# Substitutions in a minibinder against a metallophosphoesterase family protein

The target was a metallophosphoesterase family protein from Erysipelotrichaceae.

Target sequence: MKRILLISDSHGEQARVRRIRRMHASMDVCIHLGDIGFDPKRLRGFYIVQGNHDPASYGLVQQQILELEGCRILLLHGHQLEMEAAAAMQGRADEEDTYAAFLRQIEIAGARRARACGCQALFHGHTHMRLDQEVEGVRILNPGSLFFNREEALASYACVDLDNGQIRCQFHLLPLPHN

Starting binder sequence: QRFFTYEELKNMTVKEIIEFFKKYGYPPTYTFSFTDKKTGSKRYAIVFDGYLFLIIDENGKLIALR

Co-folded model of the target and the binder:
């Protein structure tokens, strides 16, 4: 069994990341899914992917594949999925709420990208919304933001257990950071 | 990073909102049109970096902020 600390969209909350890392010092793997907001040298030992607000000077990769405990997991921030989602929405007239439909198209695009990479799972951020669901045979996790989650007055991260191809996710909820 | 509310934006034109968001580093990324099922009216969605989602009517009036 391997244990993962999964963090995203910290947007400058360096002290919060430091406290969470210390609280979870026994984790086997630490992942930051992008939009860091501080020097990535403070994330030494993390797997990191570039968010759309991370300067190119950070030298971060756009996506990675993590192979662990019989799982292939695609890591990406998720802003890359918006173009396909917007294209899928063009000209629609259905019963579903348009915003909810757009968010679902994000996850469908993500699932298809993960499958194209031979991955059973996708871990992503960007939307500032916690997610744990299966889409087109792909397990999708979004830990939410350490700074601000949409439609909640809370921040969040996740602890993930990998064991023999099984993925178990536990969300941790936090108050909004002080300004 | 700054997050914005409907109350902050409700008295601005869509053009003013776009310029305001560009100033804070959130240019619009994608737009699309759709038909509102309830009214049958054409609507437009403007996406700002997947974070902000504006819905406007065919006259350019702000209908919703998500």
């Amino acid at each position: 069994m391997k244990r993962i600390l999964l963090i995203s969209d910290s947007h400058g909350e360096q002290a919060r990341v430091r406290r969470i890392r210390r609280m979870h010092a026994s984790m086997d793997v630490c992942i930051h899914l992008g939009d860091i907001g501080f020097d990535p040298k403070r994330l030494r030992g993390f797997y990191i992917v570039q968010g759309n607000h991370d300067p190119a000077s950070y030298g971060l990769v756009q996506q990675q594949i993590l192979e662990l405990e019989g799982c292939r997991i695609l890591l990406l921030h998720g802003h890359q999925l918006e173009m396909e989602a917007a294209a899928a929405m063009q000209g629609r007239a259905d019963e579903e709420d348009t915003y909810a439909a757009f968010l679902r198209q994000i996850e469908i695009a993500g699932a298809r990208r993960a499958r194209a990479c031979g991955c059973q799972a996708l871990f992503h951020g960007h939307t500032h919304m916690r997610l744990d669901q299966e889409v087109e045979g792909v397990r999708i996790l979004n830990p939410g933001s350490l700074f601000f989650n949409r439609e909640e007055a809370l921040a969040s991260y996740a602890c993930v257990d990998l064991d023999n191809g099984q993925i178990r996710c536990q969300f941790h909820l936090l108050p909004l950071p002080h300004n | 990073q700054r997050f914005f509310t409907y109350e902050e934006l409700k008295n601005m034109t869509v053009k003013e909102i776009i310029e305001f968001f560009k100033k804070y580093g959130y240019p619009p990324t994608y737009t699309f049109s759709f038909t509102d099922k309830k009214t049958g009216s054409k609507r437009y969605a403007i996406v700002f970096d997947g974070y902000l989602f504006l819905i406007i009517d065919e006259n350019g009036k702000l209908i919703a902020l998500r």

All structures and binding outcomes were computed rather than measured, and experiments might give different results.

## The first strand and the N-terminus

The first variant was T29K+T35E. Binder T29 hydrogen-bonded to target E82, while binder T35 paired backbones with target R92 and touched A93. With both substitutions, predicted association seemed to hold, and the parent sequence was retained. K29 only grazed E82, whereas E35 kept both contacts, as might be expected where the backbone does much of the work.

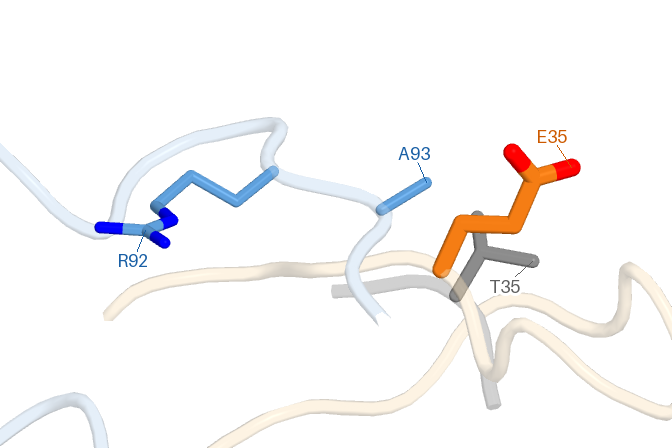
T35E beside target R92 and A93, with the old side chain in gray, the new one in orange and target residues in blue. These views use one predicted model apiece and draw its polar contacts as dashes; the description keeps to bonds found in a majority of the models.

Y30V replaced a tyrosine lying against target helix residues E82, M83 and A86. The model indicated a much stronger interface, and this variant became the parent sequence. V30 kept those partners and added target F102, suggesting that a compact, branched hydrophobic side chain fitted this surface better than a bulky phenol.

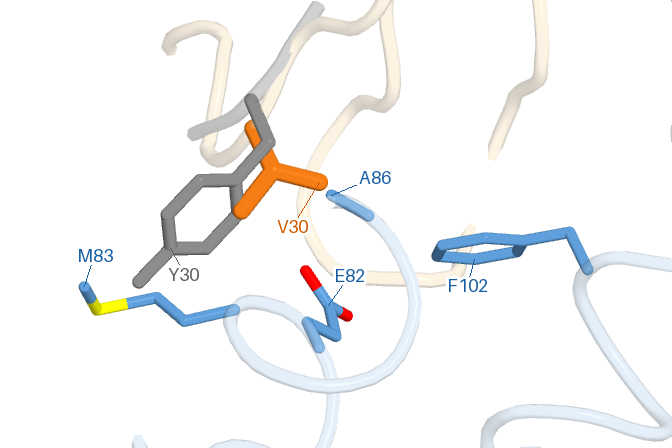
Y30V beside target E82, M83, A86 and F102.

Q1M+F34P changed a glutamine that skimmed target H11, H128 and F147, and a phenylalanine resting on target T98. Afterwards, the binder was predicted to bind far more loosely, and the pair was discarded. The variant could not be placed reliably on the target. Proline lacks an amide hydrogen and may have distorted the strand whose backbone paired with target G91 and R92.

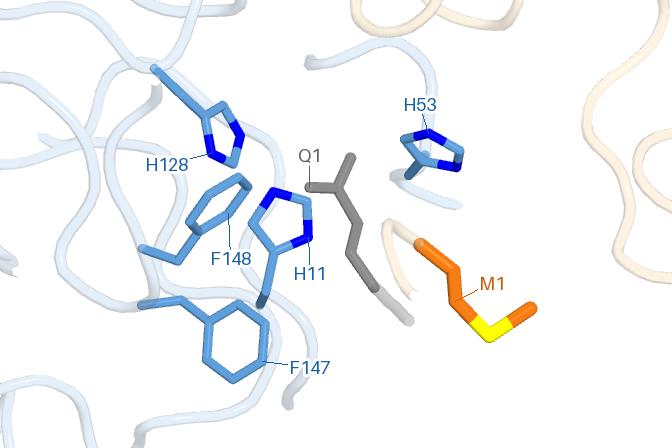
Q1M, with the variant overlaid on the earlier design's pose, near target H11, H128, F147 and F148.

Q1M+F3N altered the same lightly engaged glutamine and a phenylalanine that contacted target F148. The computed verdict was improved binding, and both substitutions were carried forward. M1 settled against target H128, F147 and F148, N3 still touched F148, and binder K37 gained a salt bridge to target E96. Flexible, nonpolar methionine plausibly suited this aromatic patch, although neither substitution was tested alone.

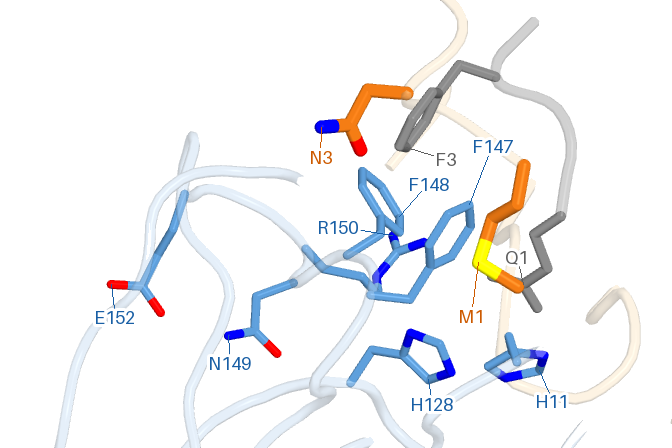
Q1M+F3N near target H11, H128, F147 and F148.

V30Y+F34L exchanged the valine contacting target E82, M83, A86 and F102, and the phenylalanine on target T98. This variant was assessed as an impaired binder in the prediction and was dropped. L34 reached target R92 and D94 as well as T98, but Y30 lacked the F102 contact. The returning tyrosine was a likely contributor, given the earlier effect of Y30V alone.

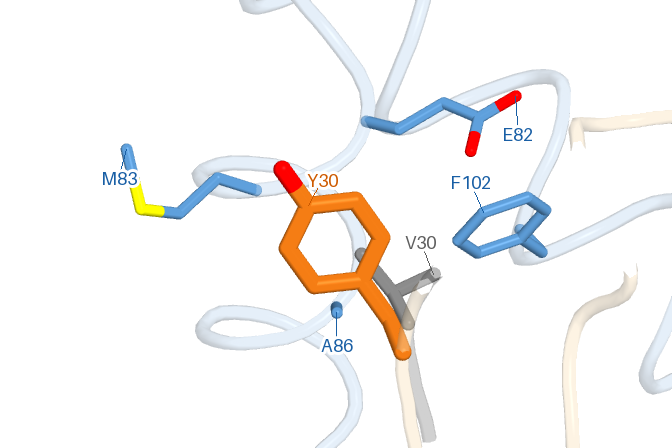
V30Y beside target E82, M83, A86 and F102.

## The third strand

Y51Q replaced a tyrosine whose backbone hydrogen-bonded to target R150. Against the parent sequence, it was modelled as about an equally good binder and was not adopted. Q51 bonded to the backbone of target H126 and lay against T127, H128 and R150. Losses elsewhere, including binder F32's contact with target T98, may have offset these gains.

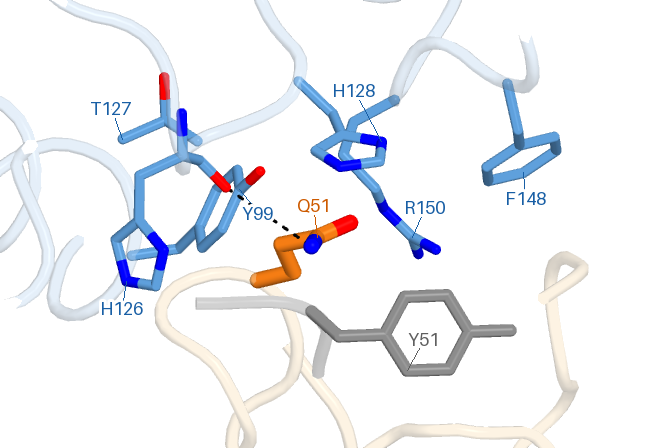
Y51Q among target H126, T127, H128 and R150.

Y51Q+F53M repeated that substitution and also replaced a phenylalanine seated on target T98, Y99 and F102. With this pair, predicted association seemed to improve, and both entered the parent sequence. M53 kept the same partners. Q51 hydrogen-bonded to target H128 and the H126 backbone, while its own backbone bonded to Y99 and R150. Since Y51Q alone had been neutral, the gain appeared to need methionine, whose flexibility may have helped the glutamine settle.

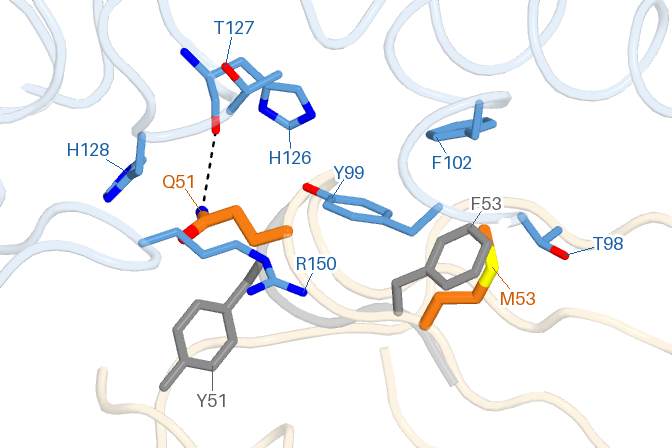
Y51Q+F53M among target T98, Y99, F102, H126, H128 and R150.

## The edges of the interface

P27G+T31D changed a loop proline resting on target H53 and a threonine in marginal contact with target A86. The model indicated an interface of similar strength, and the parent sequence stood. G27 had no stable partner and D31 remained peripheral. The proline contact thus appeared dispensable, or was compensated by gains such as binder F32 touching target Q90.

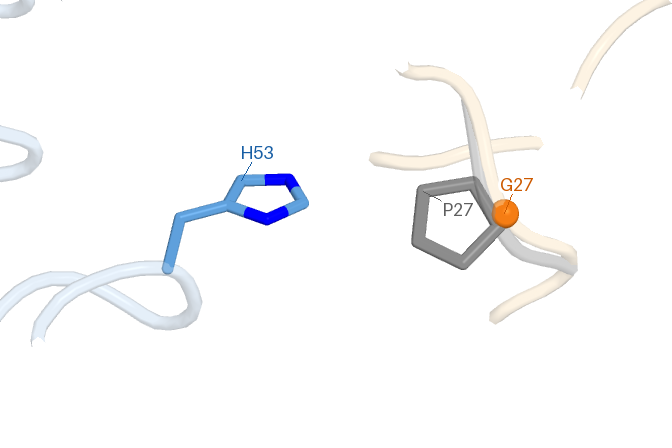
P27G beside target H53.

T29V+K37L replaced the threonine bonded to target E82 and a lysine lying against target E95. After these substitutions, the binder was expected to bind much more loosely, and neither was kept. V29 scarcely reached E82, L37 engaged target R92, A93 and D94, and binder M1 lost target H128 and F148. The E82 bond had been lost without penalty in T29K+T35E, so the wider rearrangement may have mattered more.

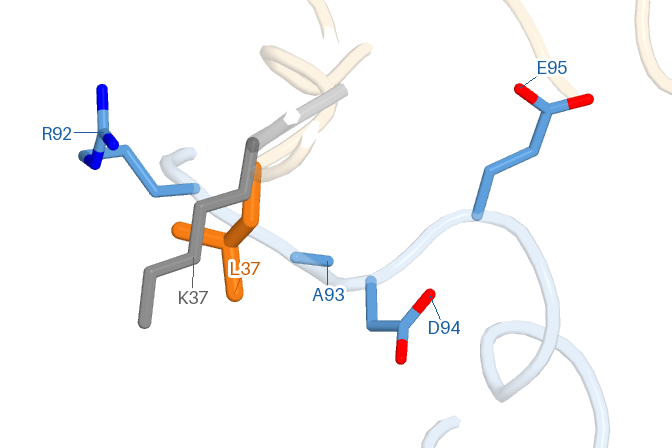
K37L beside target R92, A93, D94 and E95.

R66W altered the terminal arginine, which touched target Y99 and bonded through its backbone to target R150. The predicted verdict was reduced binding, so arginine stayed. W66 preserved both interactions and added target D97, so the contacts did not explain the result. Removing a positive charge near the target's acidic loop was one possible cause.

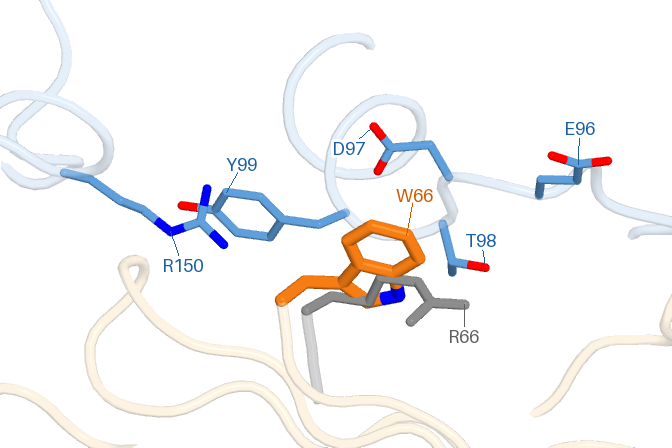
R66W near target E96, D97, Y99 and R150.

T29S+Y44Q changed the threonine that bonded to and lay against target E82, and a tyrosine without a consistent target partner. The variant was computed to be an equivalent binder and was not carried forward. Serine's hydroxyl maintained the E82 bond and Q44 remained unengaged, which probably accounted for the tolerance.

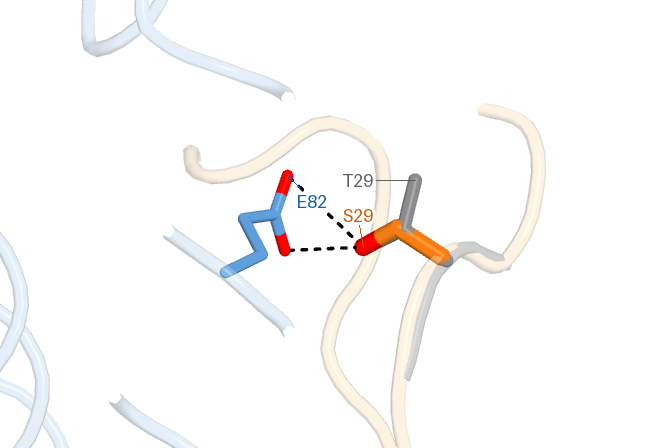
T29S beside target E82.

## The turn before the third strand and the chain ends

In D49E+G50A, the original aspartate hydrogen-bonded to target N52 and H53 and sat near the similarly charged target D35. The glycine backbone bonded to target E82 and Y99. The variant was predicted to bind about as well as the parent sequence, which was retained. These bonds persisted, E49 added contacts with target H126, and A50 touched E82. Binder S33, however, lost its bonds to target Q90 and G91, possibly cancelling any benefit.

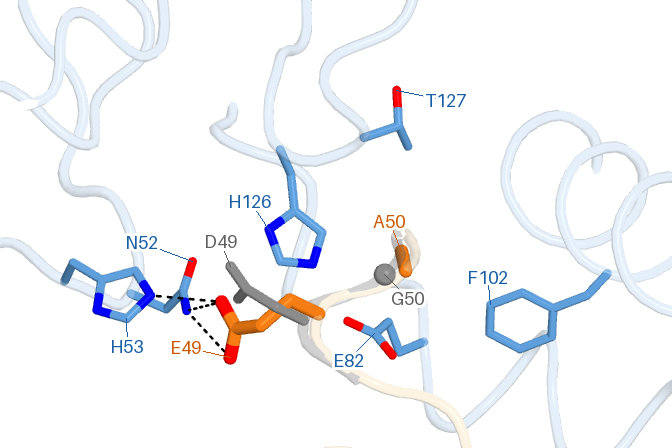
D49E+G50A among target N52, H53, E82 and H126.

G50N changed only the glycine bonded to target E82 and Y99. With this substitution, modelled association seemed to deteriorate sharply, and glycine was kept. N50 retained the Y99 bond and touched target H126 but lost the E82 bond, while binder Q51 lost its bond to the H126 backbone. The turn apparently had room for a methyl group but little more.

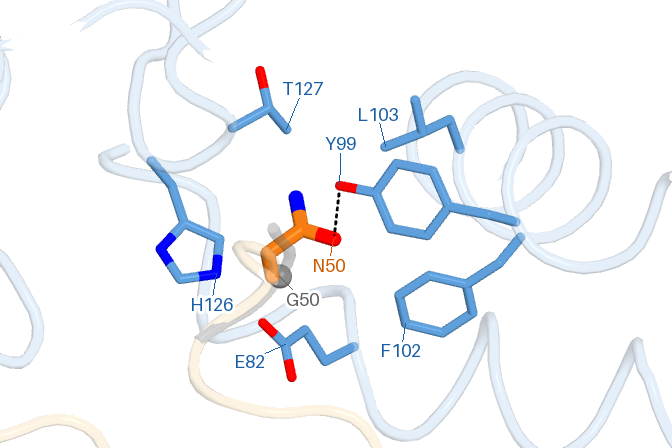
G50N among target E82, Y99, F102 and H126.

R2H+G50K replaced an arginine that brushed target F148 and the same doubly anchored glycine. The model indicated a greatly weakened interface, and the variant was rejected. H2 made no lasting contact. K50 formed a salt bridge with target D35 and touched H128, but the backbone bonds to E82 and Y99 disappeared. As with G50N, crowding of the turn was a likely cause, although R2H may have contributed.

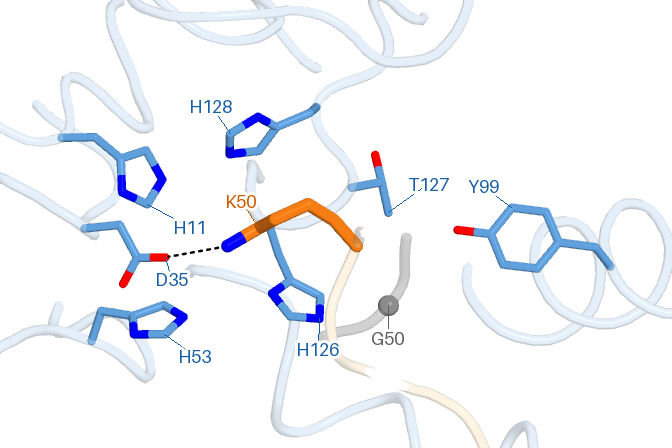
G50K near target D35, Y99, H126 and H128.

M1I+T29N changed the methionine spanning target H11, H128, F147 and F148, and the threonine bonded to target E82. The resulting binder was predicted to bind far more loosely and was set aside. N29 preserved the E82 interactions, but I1 reached only F147 and F148, and binder Q51 lost bonds to target Y99 and H126. Branched isoleucine may have lacked methionine's reach, though the two effects were not separated.

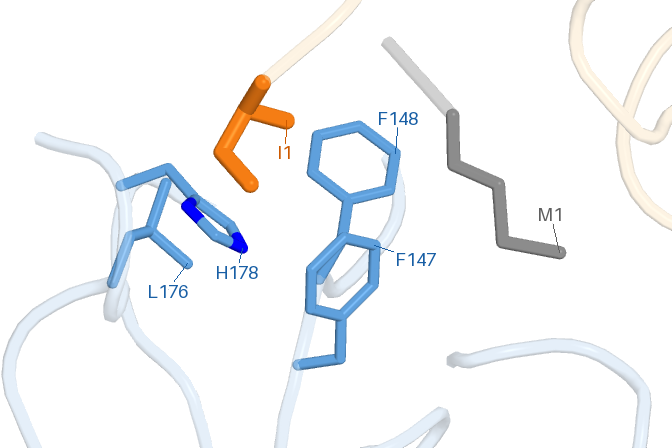
M1I, with the old binder overlaid on the new pose, near target F147, F148, L176 and H178.

Q51Y+R66W replaced the glutamine engaging target Y99, H126, T127, H128 and R150, and the arginine contacting target Y99 and R150. The computed verdict was greatly reduced binding, leaving the parent sequence unchanged. Y51 kept its backbone bonds and leaned on target F148 and R150, but lost H126, T127 and H128. W66 touched target D97 and Y99 without bonding to R150. The decline exceeded that of R66W alone, suggesting that glutamine's polar contacts mattered once binder M53 was present.

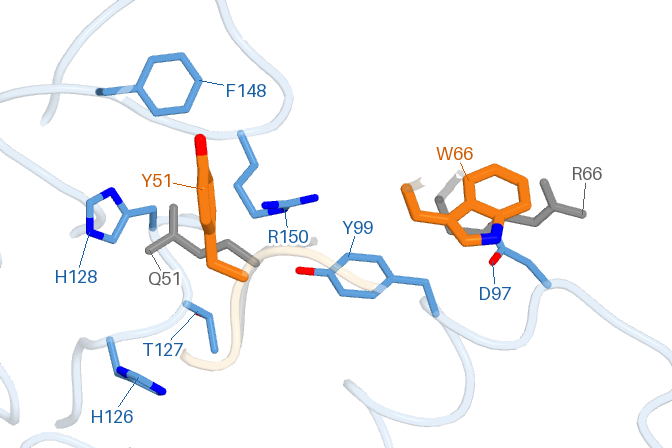
Q51Y+R66W near target D97, Y99, H126, H128, F148 and R150.

## The interface as a whole

The best design carried Q1M+F3N+Y30V+Y51Q+F53M. Its interface was modelled with confidence, and it was predicted to bind far better than the starting binder.

Final binder sequence: MRNFTYEELKNMTVKEIIEFFKKYGYPPTVTFSFTDKKTGSKRYAIVFDGQLMLIIDENGKLIALR

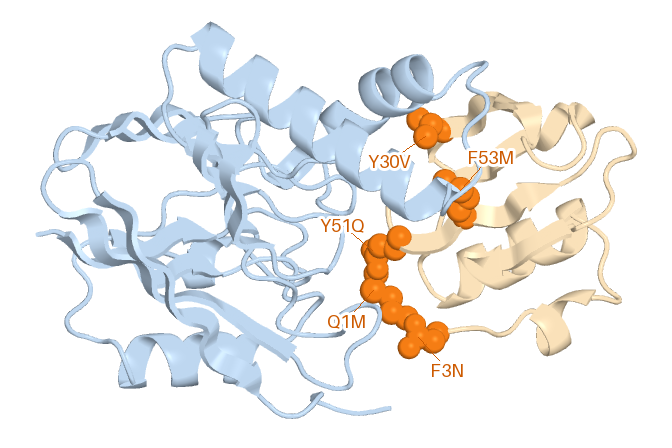
The final complex, with the target in pale blue, the binder in pale orange and side chains that differ from the start as orange spheres.

The predictions favored a hydrophobic binder face of V30, F32, V47 and M53 around target F102, with compact valine preferred to tyrosine at position 30. Alongside it, binder S33 and T35 paired backbones with target G91 and R92. The preferred combinations placed a long, flexible nonpolar side chain at binder position 1 against the target's aromatic patch, and a hydrogen-bonding glutamine at 51, together with M53, against target H126 and H128. They also retained a very small residue at 50 and arginine at 66.

The clearest changes to avoid, by these predictions, were side chains larger than alanine at binder position 50 and tryptophan at 66. Proline within the first strand, T29V+K37L and M1I+T29N were also disfavored, although that evidence came only from paired substitutions.